# Changing a nanobody's interface with a HicA toxin

The target was an addiction module toxin of the HicA family.

Target sequence: MTPKLPVISGRDCVKALEKIGYKVVRQRGSHLRLKDTNGKLLPVTVPDHKELRPGLVKKILNDANLTVEELIKLL

Starting nanobody, numbered sequentially along the chain: QLQLVESGGGLVQAGGSLRLSCTASGSMYDSGWFRQGPGKEREFVAYIDEEWGEIYYADSVKGRFTISRDNAKNTLYLQMNSLKSEDTAVYYCAALEPSDPFDRVWGKGTRVTVSS

Structure prediction before any mutation:
Amino acid sequence: MTPKLPVISGRDCVKALEKIGYKVVRQRGSHLRLKDTNGKLLPVTVPDHKELRPGLVKKILNDANLTVEELIKLL
Amino acid sequence: QLQLVESGGGLVQAGGSLRLSCTASGSMYDSGWFRQGPGKEREFVAYIDEEWGEIYYADSVKGRFTISRDNAKNTLYLQMNSLKSEDTAVYYCAALEPSDPFDRVWGKGTRVTVSS
């Protein structure tokens, strides 16, 4: 069964992405741009919001090549 | 449902050039090229980000590859110069639809082989 997409903050999302090798490389206002230090995964943008909209979380997972299960393990 | 078709792959000598094309059945939002070499995981090569208006390249191809897009033809290009044997891979086009920007759509791939 595919687990339910968690409700997470921008900070939680950034911390999870950092665990798989992302680094914040630029900030535009409240938007943080992250790049994979291994050069294999797409760059992603994460807003520093208390709660990320589900559609945005799904897009970030697709860009970072993460399943919902993998994200949950990184939280 | 957006459909993507790659072309332009083939056999080329090291130091040579190839231009890949990806024709889409409709408009593309974010779009890019990925590749999968023998025994390797798929990796991004070049990407156009509509939200930030930026173009990104993997470190391994910077200065050698150029991504471009012709929106009137719904076509994405990858100009590959100074090819190396390490560039040997199946190259995939990928894009997001403007109406459904959450899941990436993939082409079937086009094979590029770089000989010494």

All structures and outcomes described here were predicted by computer, and none was measured.

## Trial 1: Asp30 to Arg, Trp52 to Leu

The nanobody's Trp52, which lay against the target's Arg26, Arg28, His31 and Arg33, became Leu, while Asp30, which had no consistent partner, became Arg. Predicted affinity fell sharply, and the starting design remained the current lead. No reliable binding arrangement emerged. Leucine probably could not replace a broad ring suited to stacking against arginines, although Arg30 may also have been repelled by this basic surface.

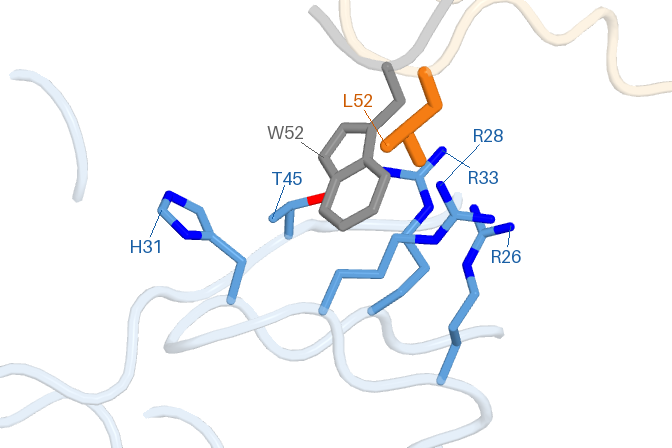
Trp52 to Leu, with the old side chain gray, the new one orange, and target Arg26, Arg28, His31 and Arg33 blue. The close-ups each come from a single predicted structure, whose polar contacts are dashed; the discussion ignores those that don't recur across predictions.

## Trial 2: Leu96 to Asp, Phe102 to Glu, Arg104 to Trp

Acids replaced Leu96 and Phe102, which both grazed the target's Lys59, and Trp replaced Arg104, which formed a salt bridge with the target's Asp63. The combination was predicted to be damaging. The complex could not be modelled with confidence, plausibly because tryptophan offered Asp63 no opposite charge, though the acids may have contributed.

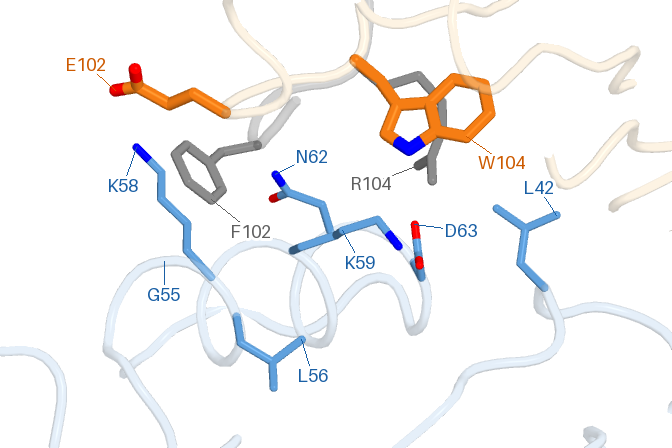
Phe102 to Glu and Arg104 to Trp, overlaid on the earlier pose near target Lys59 and Asp63.

## Trial 3: Glu54 to Phe, Phe102 to Val

Glu54, salt-bridged to the target's Arg26, became Phe, and Phe102, lightly touching target Leu56 and Lys59, became Val. Predicted affinity hardly moved, so neither change was kept. The nanobody shifted, bringing Phe54 against target Lys35 and Val102 against target His31, Pro47 and Leu56. These contacts, with a new salt bridge from Asp103 to target Arg53, may have offset the lost charge pair.

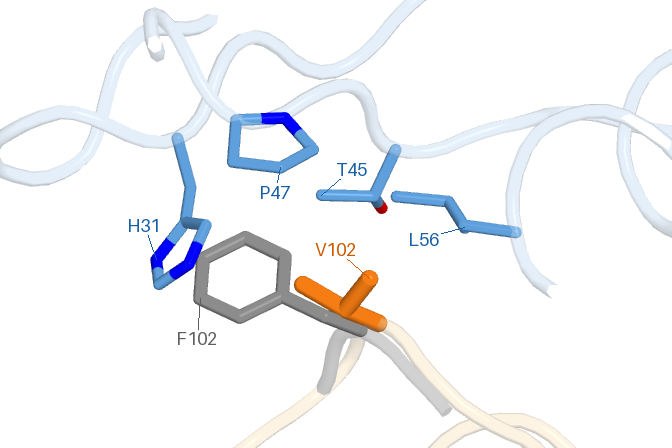
Phe102 to Val near target His31, Pro47 and Leu56, with the old binder overlaid on the new pose.

## Trial 4: Asp30 to Tyr, Glu54 to Arg, Phe102 to Tyr

Tyrosines replaced the unengaged Asp30 and the lightly engaged Phe102, while Glu54, the partner of target Arg26, became Arg. The variant was inferior by the score, and its placement was uncertain. Reversing the charge at position 54 probably turned attraction into repulsion, but that change was not tested alone.

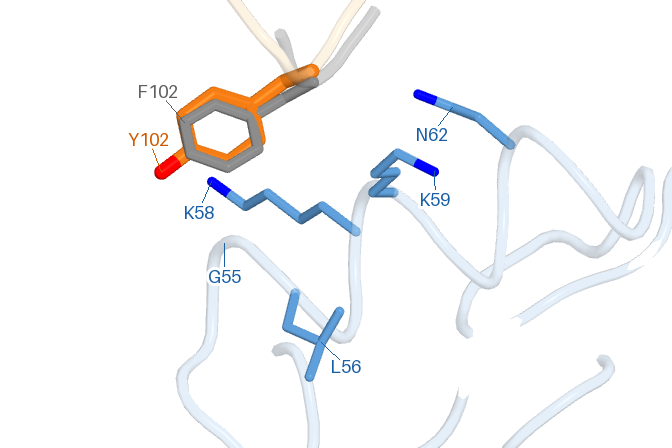
Phe102 to Tyr beside target Gly55, Leu56 and Lys59.

## Trial 5: Asp49 to Gln, Phe102 to Gln

Glutamine replaced both Asp49, salt-bridged to target Arg33, and Phe102, at the edge of target Leu56 and Lys59. The pair was predicted to be neutral and was not adopted. Gln49 made only glancing contacts, but Glu54 picked up a salt bridge to Arg33, perhaps compensating. Gln102 rested on target Lys58 and formed a backbone hydrogen bond with target Asn62.

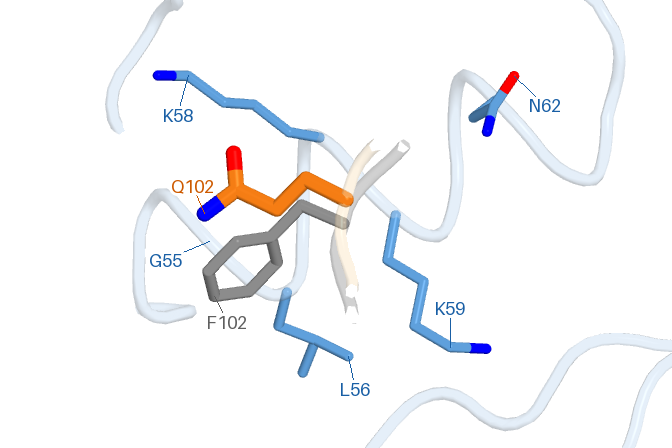
Phe102 to Gln beside target Lys58, Lys59 and Asn62.

## Trial 6: Tyr56 to Arg, Phe102 to Leu

Tyr56, which hydrogen-bonded to target Arg33 and lay against it and Pro43, became Arg, and the loosely placed Phe102 became Leu. The modelled interaction got weaker, with no dependable structure to inspect. Since position 102 had already accepted different side chains, a positive charge beside Arg33 seemed the likelier cause.

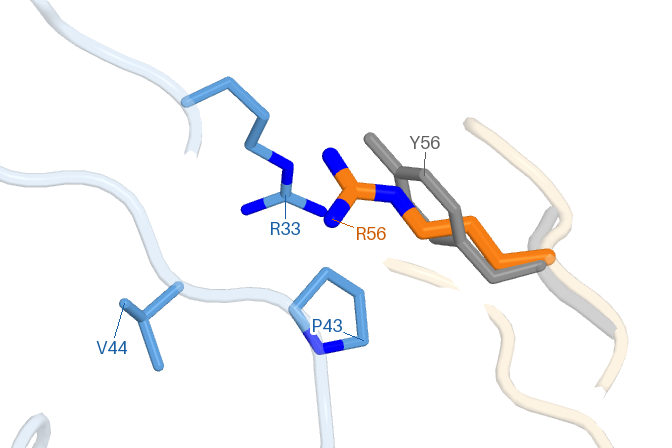
Tyr56 to Arg, overlaid on the earlier pose near target Arg33 and Pro43.

## Trial 7: Pro101 to Leu, Phe102 to Glu, Arg104 to Lys

Pro101 and Phe102, both brushing target Lys59, became Leu and Glu, and Arg104, paired with target Asp63, became Lys. The changes were predicted to be tolerated, without displacing the current lead. Lys104 preserved the salt bridge, Glu102 formed another with target Lys58, and Leu101 stayed peripheral. This suggested that Glu102 had not been the main problem in trial 2.

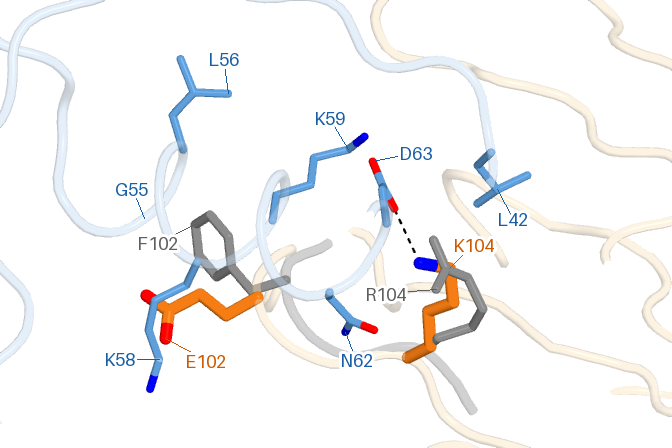
Phe102 to Glu and Arg104 to Lys beside target Lys58, Asn62 and Asp63.

## Trial 8: Phe102 to Ser, Arg104 to Leu

Ser replaced Phe102, which skimmed target Leu56 and Lys59, and Leu replaced Arg104, the partner of target Asp63. Predicted affinity fell, and the nanobody could not be placed reliably. Unlike lysine, leucine cannot form a salt bridge, which pointed to the charge at position 104.

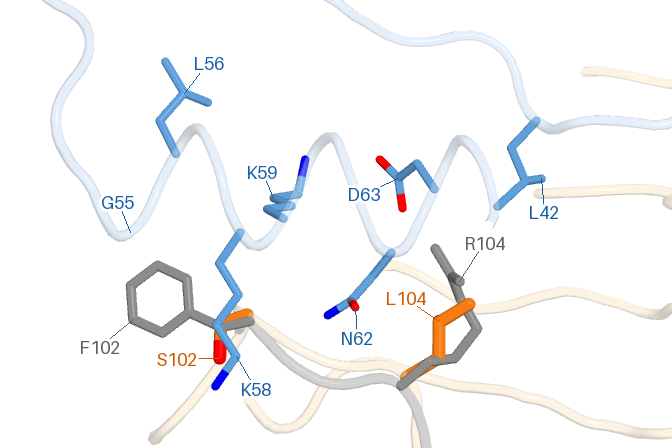
Phe102 to Ser and Arg104 to Leu, overlaid on the earlier pose near target Leu56, Lys59 and Asp63.

## Trial 9: Glu54 to Ser, Tyr56 to Lys

Glu54, paired with target Arg26, became Ser, and Tyr56, lying on target Arg33 and Pro43, became Lys. Together they were predicted to be deleterious. The new contacts were uncertain, but removing an acid and adding a base probably made this patch a poor match for the target's arginines.

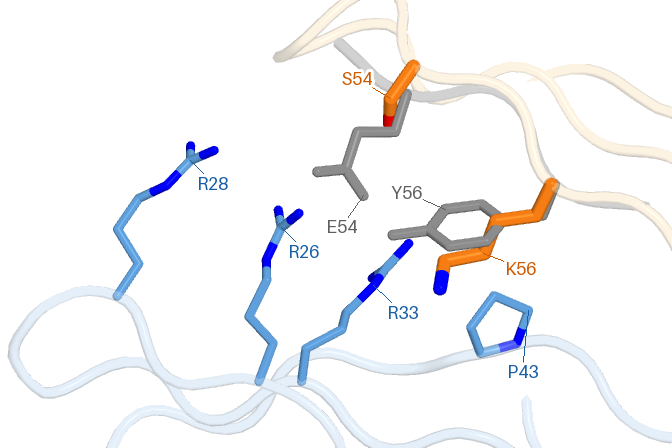
Glu54 to Ser and Tyr56 to Lys, overlaid on the earlier pose near target Arg26, Arg33 and Pro43.

## Trial 10: Phe102 to Asp, Arg104 to Lys

Asp replaced Phe102 near target Leu56 and Lys59, and Lys replaced Arg104 opposite target Asp63. The modelled interaction was about as strong as before, so the current lead stood. Asp102 only grazed target Gly55 and Lys59, while Lys104 again held the salt bridge. Either positive side chain apparently served in this setting.

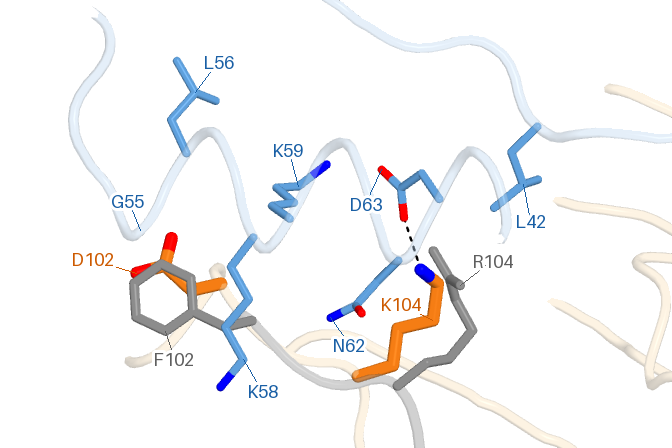
Phe102 to Asp and Arg104 to Lys beside target Gly55, Lys59 and Asp63.

## Trial 11: Tyr56 to Arg, Arg104 to Met

Tyr56, hydrogen-bonded to target Arg33, became Arg, and Arg104, bridged to target Asp63, became Met. This design was inferior by the score and yielded no trustworthy complex. It combined two suspected liabilities: a positive charge facing Arg33 and an uncharged side chain facing Asp63.

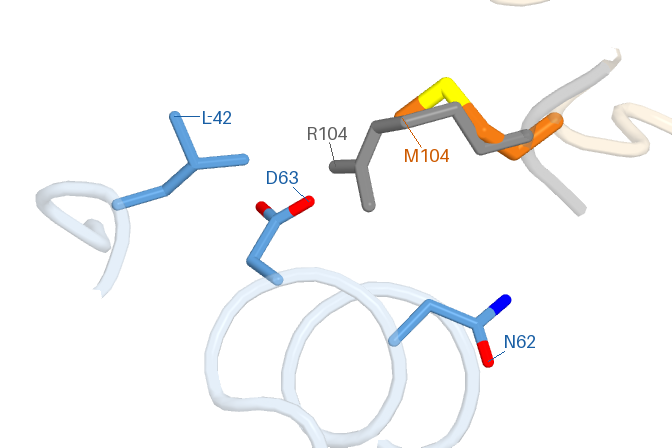
Arg104 to Met, overlaid on the earlier pose near target Leu42, Asn62 and Asp63.

## Trial 12: Tyr47 to Lys, Glu54 to Leu, Pro101 to Leu

Tyr47, resting on target Leu42, became Lys. Leucines replaced Glu54, paired with target Arg26, and Pro101, just reaching target Lys59. Predicted affinity fell, and the binding geometry was unresolved. A charge beside the nonpolar Leu42 and the loss of an acid facing a basic patch were both plausible causes.

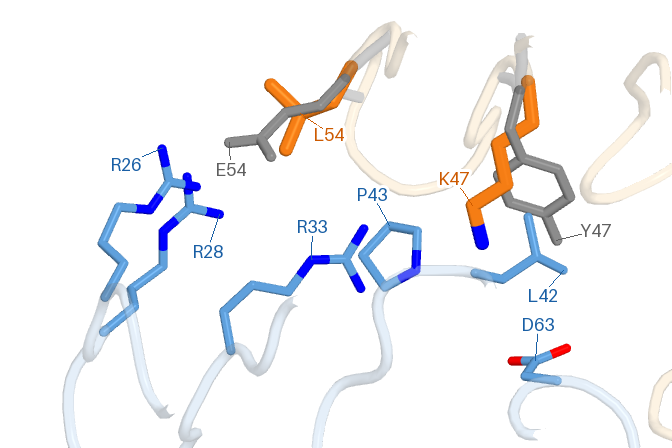
Tyr47 to Lys and Glu54 to Leu, overlaid on the earlier pose near target Arg26, Arg33 and Leu42.

## Trial 13: Tyr56 to Phe, Glu97 to Ser

Tyr56, in contact with target Arg33 and Pro43, lost its hydroxyl to become Phe, and Glu97, which had no stable target contact, became Ser. The pair was predicted to be beneficial, and this design became the current lead.

Phe56 gave up the hydrogen bond to Arg33 but kept its packing and also reached target Lys35. Glu54 gained a salt bridge to Arg33. That exchange may have helped, although the same bridge had appeared without a net gain in trial 5, and Ser97 could have acted indirectly.

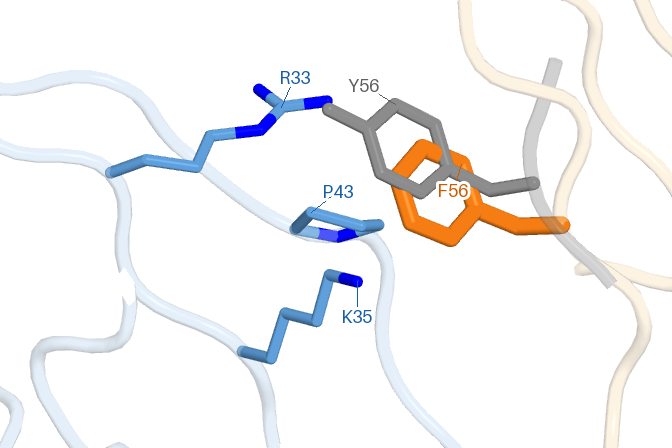
Tyr56 to Phe beside target Arg33, Lys35 and Pro43.

## Trial 14: Tyr47 to Phe, Asp49 to Ile

Tyr47, against target Leu42, became Phe, and Asp49, bridged to target Arg33, became Ile. The modelled interaction got weaker than the current lead's. Phe47 still met Leu42 and Ile49 met target Pro43, but the nanobody shifted. Its Asp30 and Glu51 paired with target Arg33 and Arg26, while Phe34 lost Leu42 and Phe44 lost target Lys40 and Leu41. The new salt bridges apparently did not repay the lost contacts.

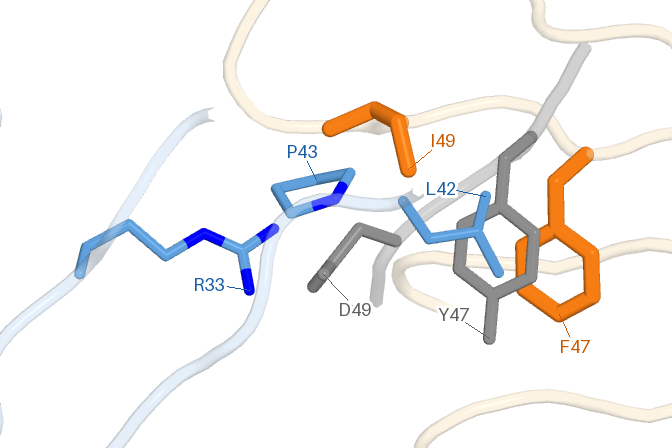
Tyr47 to Phe and Asp49 to Ile beside target Arg33, Leu42 and Pro43.

## Trial 15: Phe56 to Val, Pro101 to Leu

Phe56, spanning target Arg33, Lys35 and Pro43, became Val, and Pro101, grazing target Lys59, became Leu. Predicted affinity rose markedly, and both changes entered the current lead.

Val56 touched only Pro43, while Glu54 gained a salt bridge to Lys35. The smaller side chain may have made room for that charge pair. Leu101 still scarcely reached Lys59, but replacing a rigid proline can alter a loop, so the credit could not be assigned to either change.

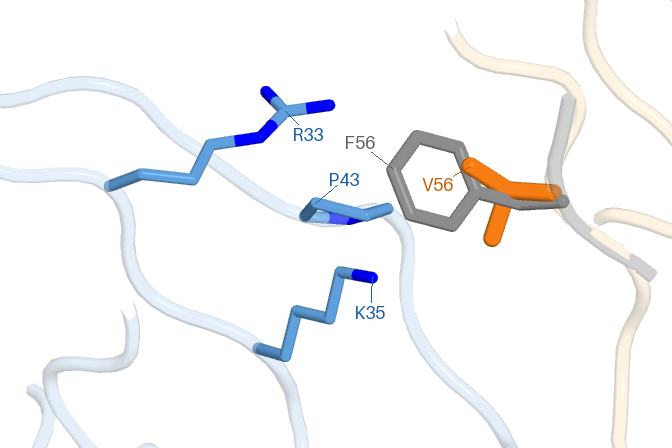
Phe56 to Val beside target Arg33, Lys35 and Pro43.

## Trial 16: Phe102 to Met, Arg104 to Leu

Phe102, by now seated against target Leu56 and Lys59, became Met. Arg104, bridged to target Asp63 but close to the like-charged Lys59, became Leu. The pair was predicted to be severely damaging, and no credible arrangement was found. Losing the salt bridge, and perhaps the ring's packing, seemed to outweigh any relief from repulsion.

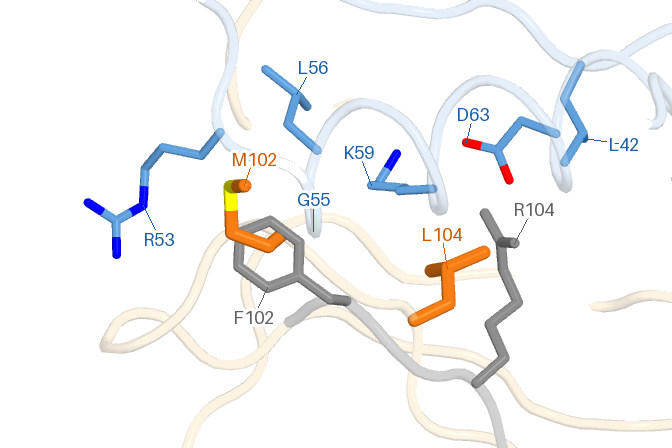
Phe102 to Met and Arg104 to Leu beside target Leu56, Lys59 and Asp63.

## Trial 17: Tyr47 to Asn, Gly53 to Asp, Phe102 to Tyr

Tyr47, on target Leu42, became Asn; Gly53, without a regular partner, became Asp; and Phe102, on target Leu56 and Lys59, became Tyr. The variant was superior by the score and became the current lead.

Asn47 retained Leu42, Tyr102 lay against target Gly55 and Leu56, and Asp53 found no steady partner. Elsewhere, Phe44 gained packing with target Pro43, and Asp49 with target Arg33. A smaller residue 47 may have let its neighbours settle closer, and the added acid may have suited the basic surface, but no change was isolated.

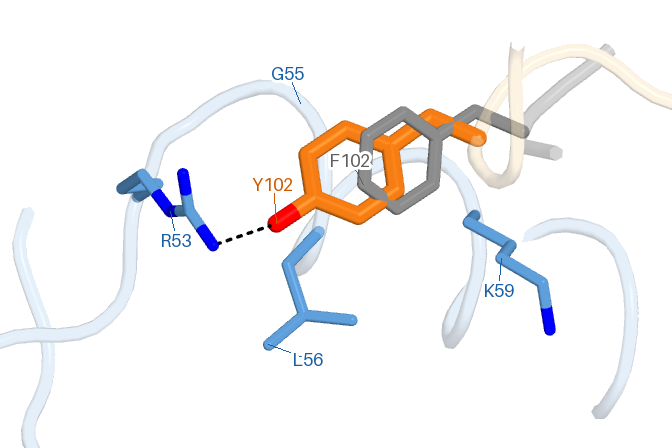
Phe102 to Tyr beside target Arg53, Gly55, Leu56 and Lys59.

## Trial 18: Leu96 to Glu, Arg104 to Lys

Leu96, now pressed against target Lys59, became Glu, and Arg104, paired with target Asp63, became Lys. Predicted affinity fell steeply, leaving no reliable view of the contacts. Lys104 had been tolerated in earlier designs, so suspicion fell on Glu96, especially as trial 2 had also put an acid there. Lysine has a long hydrocarbon stem, and a residue lying against it may need to be nonpolar.

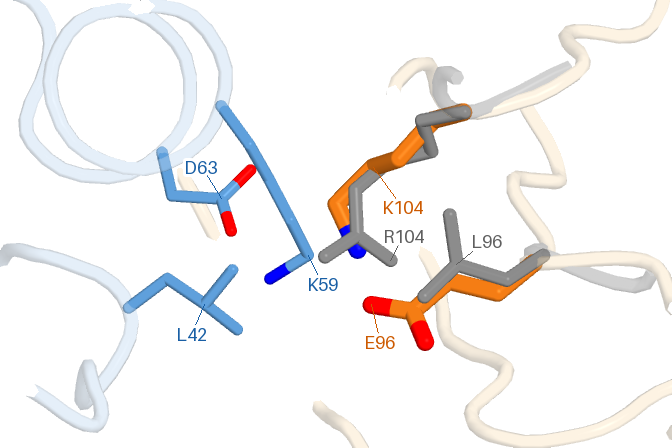
Leu96 to Glu and Arg104 to Lys, overlaid on the earlier pose near target Lys59 and Asp63.

## Trial 19: Val56 to Leu, Tyr102 to Phe

Val56, on target Pro43, became Leu, and Tyr102, on target Gly55 and Leu56, returned to Phe. The modelled interaction got weaker, and neither change was kept. Both new residues retained the same partners, while Asp49 lost its packing against target Arg33. Extra bulk at binder position 56 may have disturbed that contact, but the contacts did not clearly explain the result.

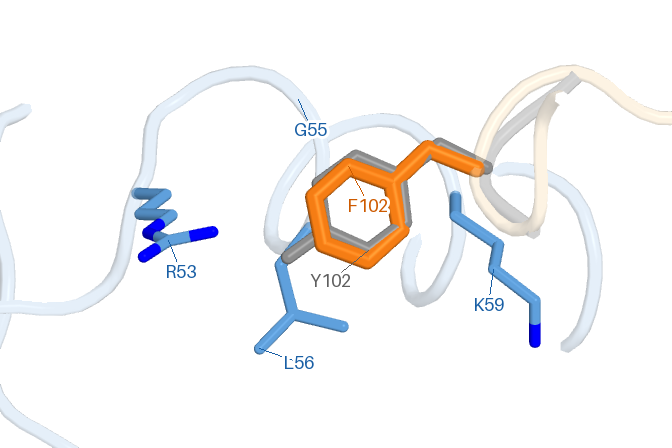
Tyr102 to Phe beside target Gly55, Leu56 and Lys59.

## The final design and what the target favors

The best design came from trial 17 and was far superior to the start by the score. It carried Tyr47 to Asn, Gly53 to Asp, Tyr56 to Val, Glu97 to Ser, Pro101 to Leu and Phe102 to Tyr, and its interface was predicted with confidence.

Final sequence: QLQLVESGGGLVQAGGSLRLSCTASGSMYDSGWFRQGPGKEREFVANIDEEWDEIVYADSVKGRFTISRDNAKNTLYLQMNSLKSEDTAVYYCAALSPSDLYDRVWGKGTRVTVSS

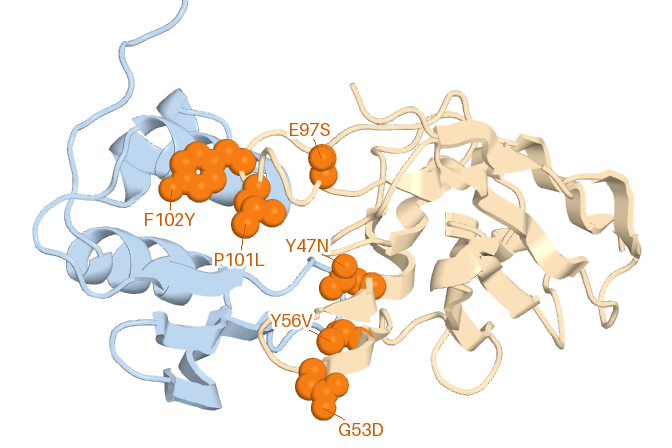
The whole final complex, with the target pale blue, the binder pale orange and side chains that differ from the start as orange spheres.

The predictions favored meeting the target's basic strands with a large aromatic residue and nearby acids. The binder's Trp52 lay across target Arg26, Arg28, His31 and Arg33, its Asp49 paired with Arg33, and its Glu54 paired with target Arg26, Arg33 and Lys35. They also favored nonpolar cover for the target's Leu41, Leu42 and Pro43, supplied by the binder's Phe34, Phe44 and a small residue such as Val56. Along the target's helix, the preferred binder had a nonpolar residue 96 against Lys59 and a positive residue 104 opposite Asp63. Binder position 102 was more permissive, with Tyr in the best design.

Although changes were always tested in combination, the predictions argued against shrinking the binder's Trp52, placing positive charges at its positions 47, 54 or 56, putting an acid at 96 and, most consistently, removing the positive charge at 104.